# Designing a minibinder for a bacterial HEPN domain-containing protein

A surface that mixes charged and nonpolar groups poses a double problem. A binder must cover the nonpolar parts while giving nearby charges suitable partners, all from one backbone. The site on this bacterial HEPN domain-containing protein is such a surface: helices and adjoining loops present arginines and histidines around a small hydrocarbon patch.

Target sequence: MNSNLHNGVSELVGASRQRLADAQALLNPSRWRGAMYMAGYAVECLLKTRLMHIYDCKNLRELEDLLRQRSILSADRTVFTHRLEDLLRLTPGYNRLKQNRDLWHMFHAVNLWTPQWRYTAKQATQQEATRFLTRIENILHWINNNL

Starting minibinder sequence: MNYTDEELDRAYEALKAARDLAEAAEFDGGMPEEERERRLRFAREAEEALSREDFREILRAYEGFQ

Backbone model:
Amino acid sequence: MNSNLHNGVSELVGASRQRLADAQALLNPSRWRGAMYMAGYAVECLLKTRLMHIYDCKNLRELEDLLRQRSILSADRTVFTHRLEDLLRLTPGYNRLKQNRDLWHMFHAVNLWTPQWRYTAKQATQQEATRFLTRIENILHWINNNL
Amino acid sequence: MNYTDEELDRAYEALKAARDLAEAAEFDGGMPEEERERRLRFAREAEEALSREDFREILRAYEGFQ
């Protein structure tokens, strides 16, 4: 395996699929918060993948350098972010998703995801987790078909 | 329990604000303790209201915080 696989486009496609599968597996043993935590990375990885395809870049470093060179990405922003809305804003899909009010509200719910969820012992409910994963799956489907 | 698109938009903006305020409270070591506790209380209130999908309560909590 190539030593550069951690931030390349093919690795992030695989990582997106694996994080969704991890999230789905965690629902069965009632690991609700863990499932929600993993599911957010599925969206992050897919958005980063789509950005690299849109801009014809092979990895995130190339993407960031190109976006800065073109003045699309300001100096205080990075493509290495976990903020899903920030990533979506860099795609041509932001306003398009916003026009679909149901999907837009699903995205808003998904966008509350943060890696800080790894630090909490507070339990989520089954309803919270299944609803969140459903929203994640809808957003992933939309990204795959529209970006 | 029906909410308008505008109510939902405003509620999710309030929830995003609660998340960002709480993360800043945890990350910024220079924040006065009173302000830190105020932000964390708002975030807890918003999260509890979200668990019940009480989006109007989320909006009330945000109005009180501001």

All structures and outcomes here come from a computational model's assessment of the interface, with nothing measured in the laboratory.

In the starting model, the binder's first helix lies across the site. Its D9 pairs with target R101, its Y12 and L15 rest against target L112, and its D20 and E23 pair with target R83. Each candidate is compared with the parent sequence, meaning the best design up to that point. Substitutions are always in the 66-residue binder, and residues numbered above 66 belong to the target.

## Y12F and E23A

Combining Y12F with E23A gives a large predicted loss of affinity, and the model cannot place the binder reliably. In the parent, Y12 lies against target H108, A109 and L112, while E23 forms a salt bridge with R83 and a hydrogen bond to T114. Phenylalanine lacks the tyrosine hydroxyl, and alanine can make neither polar contact. Either change could be responsible.

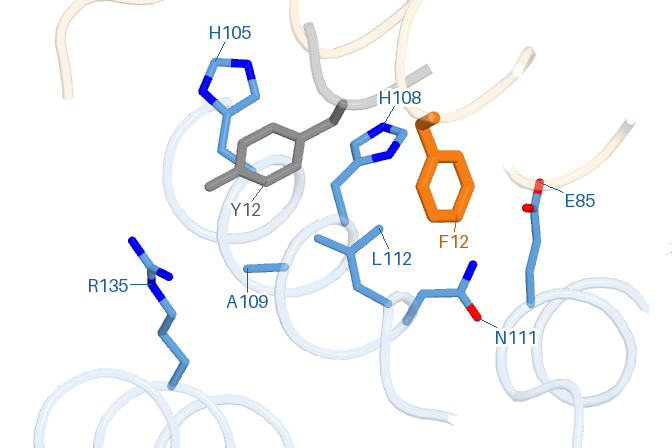
Y12F near target H105, H108, A109 and L112, with the old side chain gray, the new one orange and target residues blue. These views use one predicted model apiece and draw its polar contacts as dashes; the text counts only contacts that most of the models share.

## Y12I, K16A and L50E

With Y12I, K16A and L50E, predicted affinity is much lower. No dependable complex emerges. The candidate gives up the ring at position 12, removes the lysine that pairs with target E85, and puts a charge on the second helix where leucine grazed target L112. All three are plausible costs.

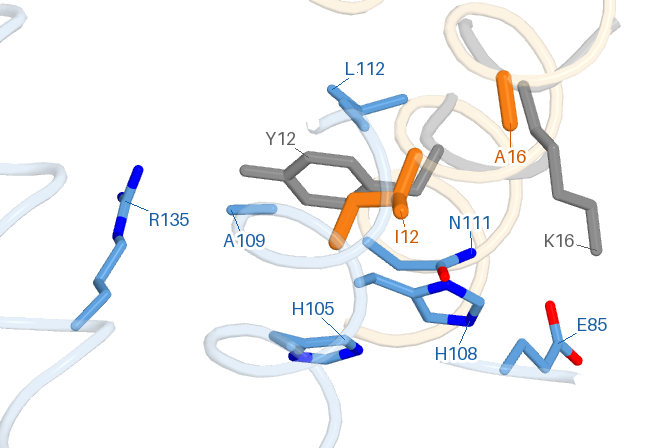
Y12I and K16A overlaid on the parent pose, near target E85, H108 and L112.

## R19H and E53S

The pair R19H and E53S brings a large predicted loss, leaving the binding mode uncertain. Binder R19 sits close to the like charge of target R83, but it also packs against that residue and T114 and hydrogen-bonds to the N111 backbone. Histidine may be too short to do this. Serine, meanwhile, cannot replace the salt bridge from loop residue E53 to target R131.

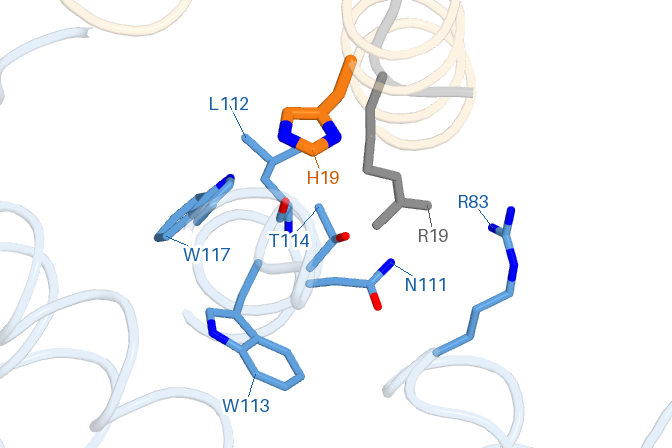
R19H beside target R83, N111 and T114.

## D9F

D9F alone lowers predicted affinity sharply, and the binder's placement becomes unreliable. The aspartate forms a salt bridge with target R101 and a hydrogen bond to H105. A bulky nonpolar ring can supply neither, which suggests that this end of the helix depends on polar pairing.

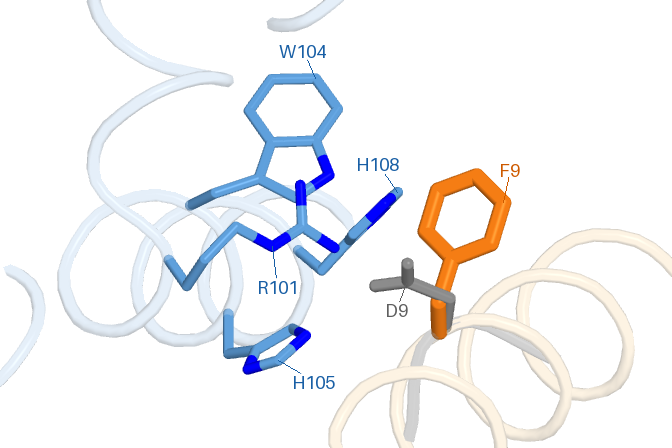
D9F overlaid on the parent pose, near target R101, W104 and H105.

## D20E

For D20E, the result is a large predicted loss, with no well-defined complex. Binder D20 pairs with target R83, and glutamate keeps the charge while adding just one methylene group. The extra reach may misplace the carboxylate, although the contacts alone do not explain so large an effect.

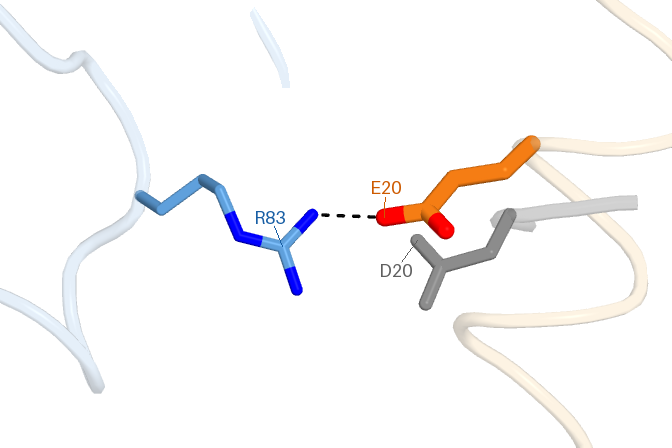
D20E beside target R83.

## D9W, Y12N and E13N

Predicted affinity is far lower with D9W, Y12N and E13N, and the model settles on no trustworthy arrangement. Tryptophan removes the acid facing target R101, while asparagine at position 12 offers much less packing surface than tyrosine. Binder E13 only brushed target H108, making it the least obvious suspect.

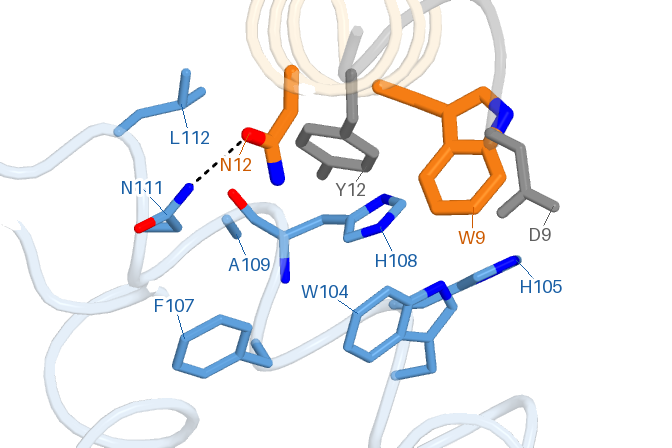
Y12N and D9W near target W104, H105, H108 and L112.

## L50F

L50F produces a large predicted gain. Leucine on the second helix scarcely reached target L112, whereas phenylalanine packs against H105 and A109. The larger, flat side chain probably fills space that leucine left open.

The binder also shifts. Its D9 gains a salt bridge with target K98, and its Y12 gains contact with W104 and a hydrogen bond to H105, while D5, L8 and D9 lose their contacts with H105. This candidate becomes the parent sequence.

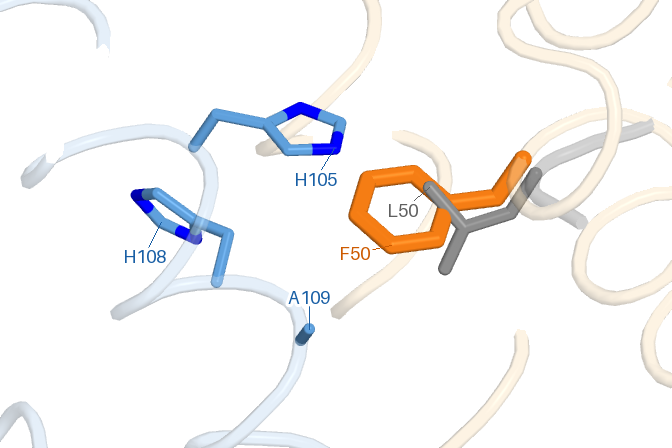
L50F near target H105, H108 and A109, with the old binder overlaid on the new pose.

## R19E, E23D and S51R

Together, R19E, E23D and S51R cause a large predicted loss and leave the complex unresolved. An acid at position 19 might seem a natural partner for target R83, but it cannot donate arginine's hydrogen bond to the N111 backbone. E23D shortens another partner of R83, and S51R puts a positive charge near target R131. Their effects cannot be separated.

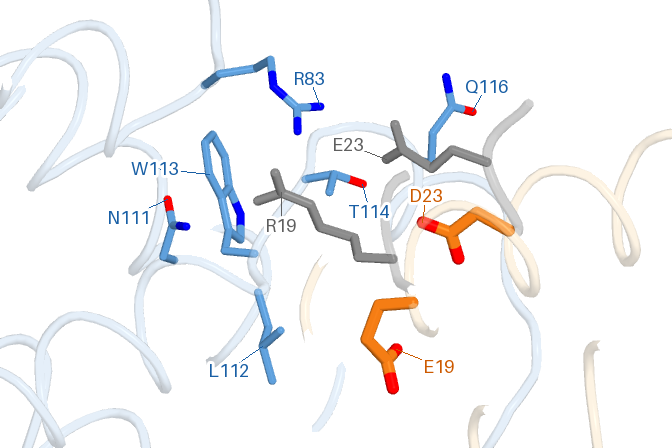
R19E and E23D near target R83, N111, T114 and Q116.

## L8N, Y12H and E26R

The candidate with L8N, Y12H and E26R has much lower predicted affinity and no reliable binding mode. Binder L8 and E26 were marginal contacts, near target R101 and Q116 respectively. Y12 lay against W104, H105 and H108, so its replacement by a smaller ring is a likely contributor.

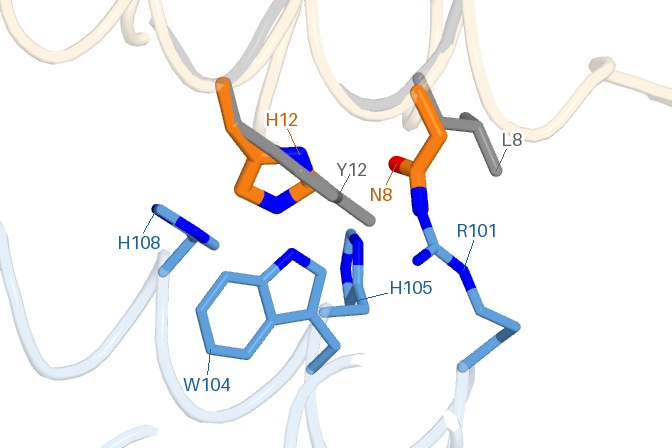
Y12H and L8N overlaid on the parent pose, near target R101, W104, H105 and H108.

## L8Q and Y12T

A large predicted loss follows L8Q with Y12T, and the binder's position is again uncertain. Threonine has a hydroxyl but holds it close to the backbone, probably too far from target H105 to keep tyrosine's hydrogen bond. The ring's packing also goes, though a cost from L8Q cannot be excluded.

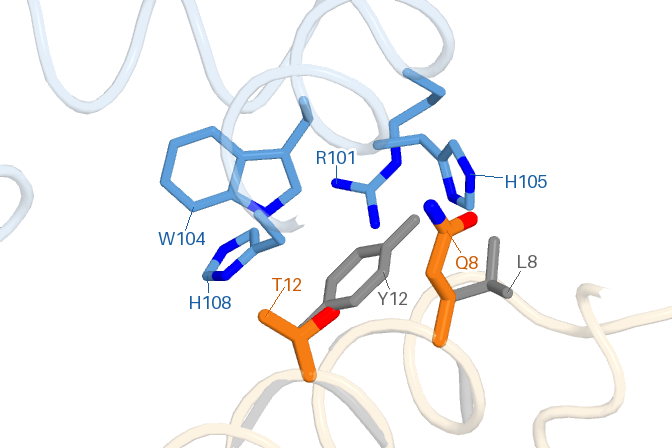
Y12T and L8Q overlaid on the parent pose, near target R101, W104, H105 and H108.

## L8K and L15I

Predicted affinity is higher with L8K and L15I. Lysine stays at the fringe of target R101, as leucine did, and isoleucine preserves the packing against L112. The new contact appears elsewhere, as binder F50 now also reaches L112. Snugger nonpolar packing may explain the improvement, but neither substitution can be credited alone. Both pass into the parent sequence.

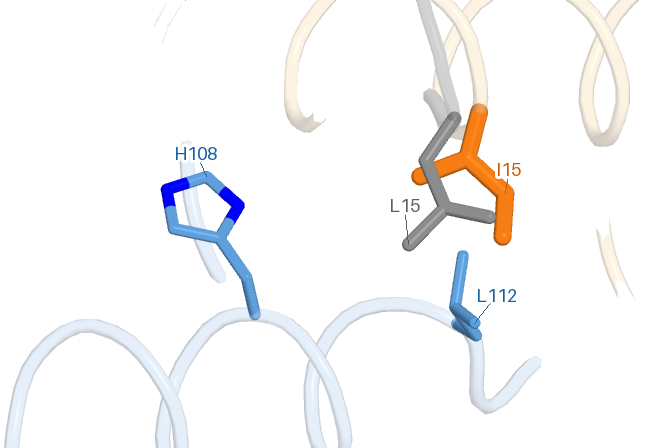
L15I beside target H108 and L112.

## E48D

E48D leads to a large predicted loss. This is despite added contacts: the aspartate pairs with target K122, where glutamate had no persistent partner, while binder F50 reaches H108 and E53 pairs with R135. On the first helix, however, R19 stops packing against target R83, and E23 and F27 stop packing against Q116. The new salt bridges may come at the expense of that helix's fit, and the parent keeps E48.

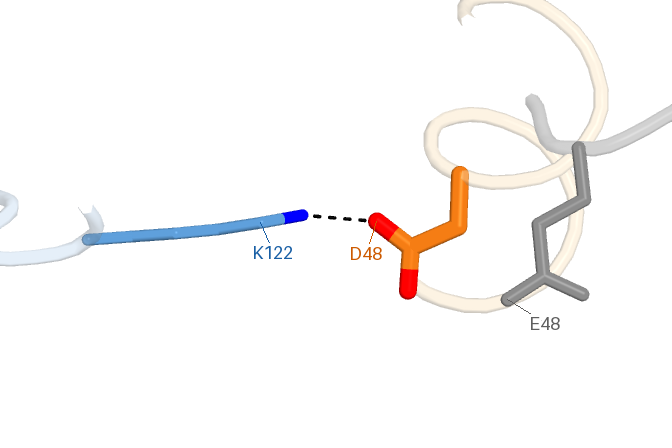
E48D beside target K122.

## D9S and Y12E

With D9S and Y12E, predicted affinity falls steeply and no credible complex is found. Serine gives up the salt bridge to target R101, and glutamate replaces a ring that lay against W104, H105 and H108. Moving the acid one helical turn along does not appear to make up for these losses.

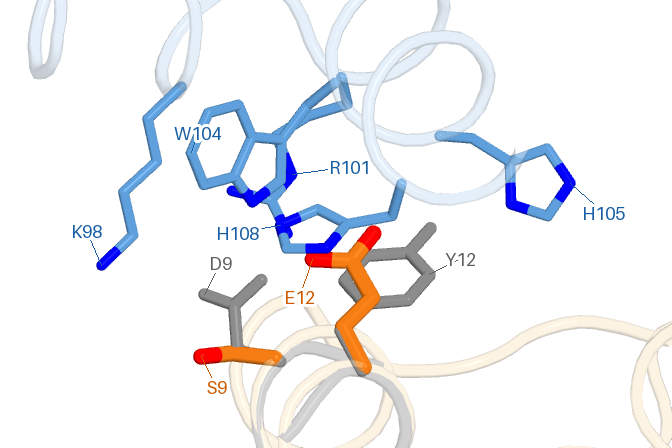
Y12E and D9S overlaid on the parent pose, near target R101, W104, H105 and H108.

## I15L, E26M and E47M

The combination of I15L, E26M and E47M yields a predicted gain. The restored leucine still packs against target L112. The two glutamates had only fleeting contact with target Q116 and K122, and neither methionine finds a lasting partner.

Elsewhere, binder D5, K8 and D9 engage target H105, while D9 and Y12 release W104 and Y12 loses its hydrogen bond to H105. These exchanges do not clearly explain the gain or assign it to one substitution. All three are carried forward.

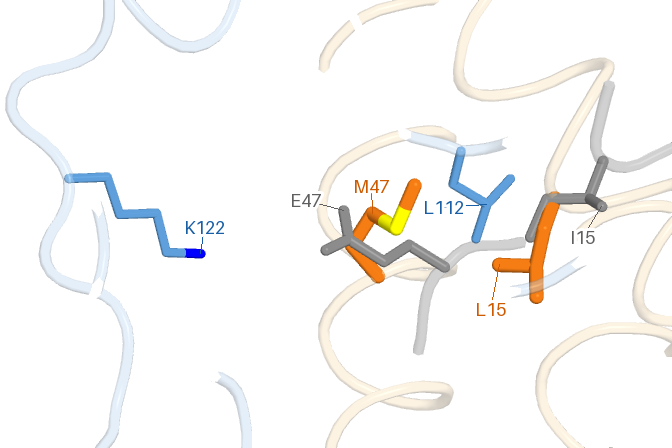
I15L and E47M with target L112 and K122.

## R19S and F50L

Predicted affinity drops far below the parent's with R19S and F50L. Serine loses arginine's packing and its hydrogen bond to the target N111 backbone. Binder K16 takes over that bond but abandons E85, and E23 loses its polar contacts with R83 and T114. Leucine at position 50 only skims L112, where phenylalanine covered both A109 and L112. Both substitutions probably contribute.

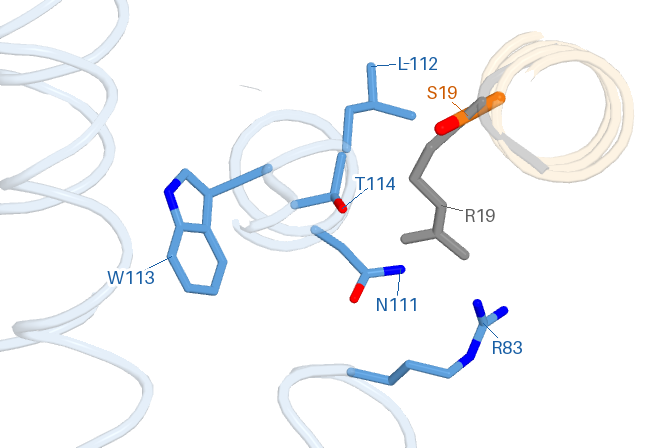
R19S near target R83, N111, L112 and T114.

## F27M and F50H

F27M with F50H leaves predicted affinity essentially unchanged. Methionine retains little of phenylalanine's contact with target Q116 and Y119, while histidine keeps the packing against A109 but not L112. Unless the effects offset each other, this suggests that position 27 is tolerant and that another flat ring can serve at position 50. The parent sequence stays as it is.

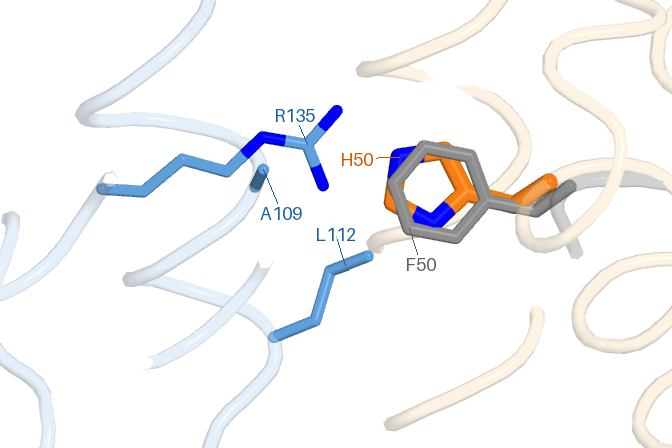
F50H near target A109, L112 and R135.

## R19H

On its own, R19H gives a large predicted loss. Histidine still touches target L112 but loses the R83 packing and the hydrogen bond to the N111 backbone. Binder E23 also lets go of R83 and T114, bonding to Q116 instead, and E48 loses a salt bridge that it makes with K122 in this parent. Arginine therefore seems to support a wider network whose value outweighs any repulsion from R83.

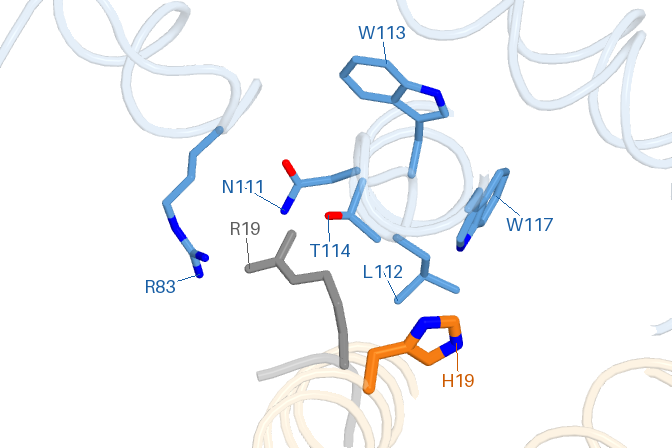
R19H near target R83, N111, L112 and T114.

## R19H and F27R

When R19H is joined by F27R, predicted affinity is again much lower, and the model no longer places the binder with any certainty. Arginine at position 27 replaces the ring that lay against target Q116 and Y119. It offers no rescue, and R19H already brings a large predicted loss without it.

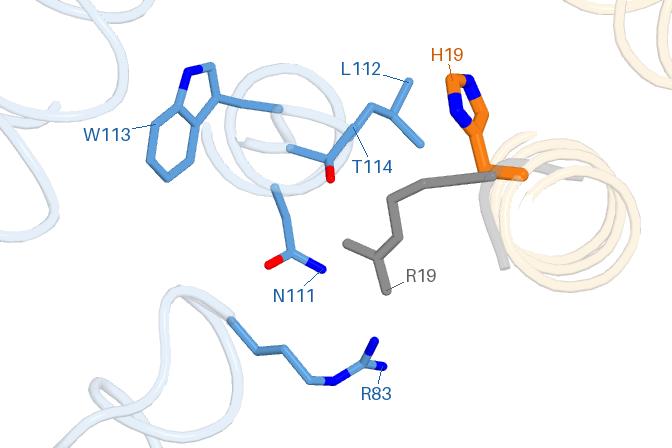
R19H among target R83, N111, W113 and T114.

## What this target wants from a binder

The best design overall carries L8K, E26M, E47M and L50F. Its predicted affinity is much higher than that of the starting sequence, and its interface is modelled with confidence.

Final minibinder sequence: MNYTDEEKDRAYEALKAARDLAEAAMFDGGMPEEERERRLRFAREAMEAFSREDFREILRAYEGFQ

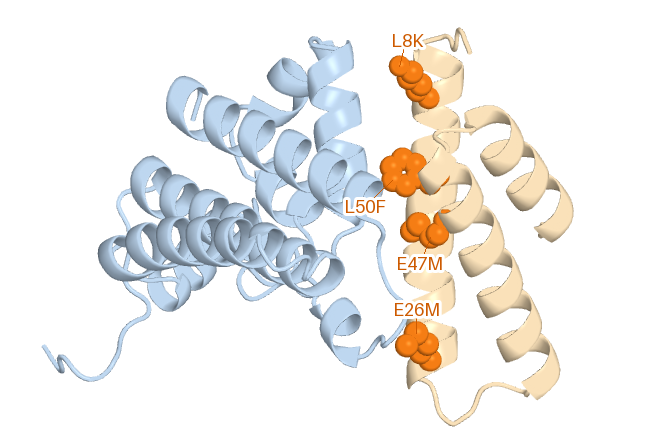
The final complex, with the target pale blue, the binder pale orange and side chains that differ from the start as orange spheres.

The predictions favor a packed center flanked by well-placed charges. At the center, binder position 50 benefits from a flat ring over target A109 and L112, with phenylalanine best supported and histidine apparently tolerated. Position 15 accepts leucine or isoleucine against L112. Tyrosine is the safest choice at position 12, against H105, H108 and A109: every candidate replacing it shows a large predicted loss, although none changes it alone.

On the flanks, the predictions favor aspartate at binder position 9 for target R101 and H105, aspartate at 20 for R83, and arginine at 19 for the N111 backbone. Binder K16 and E23 pair with target E85 and R83 and seem worth keeping, though the evidence comes only from combined substitutions. Positions 8, 26, 27 and 47 appear more flexible.

The changes to avoid are bulky nonpolar groups at position 9, shorter side chains at 19, and swaps between aspartate and glutamate at 20 or 48. In these models, keeping the charge is not enough, and side-chain length appears to matter too.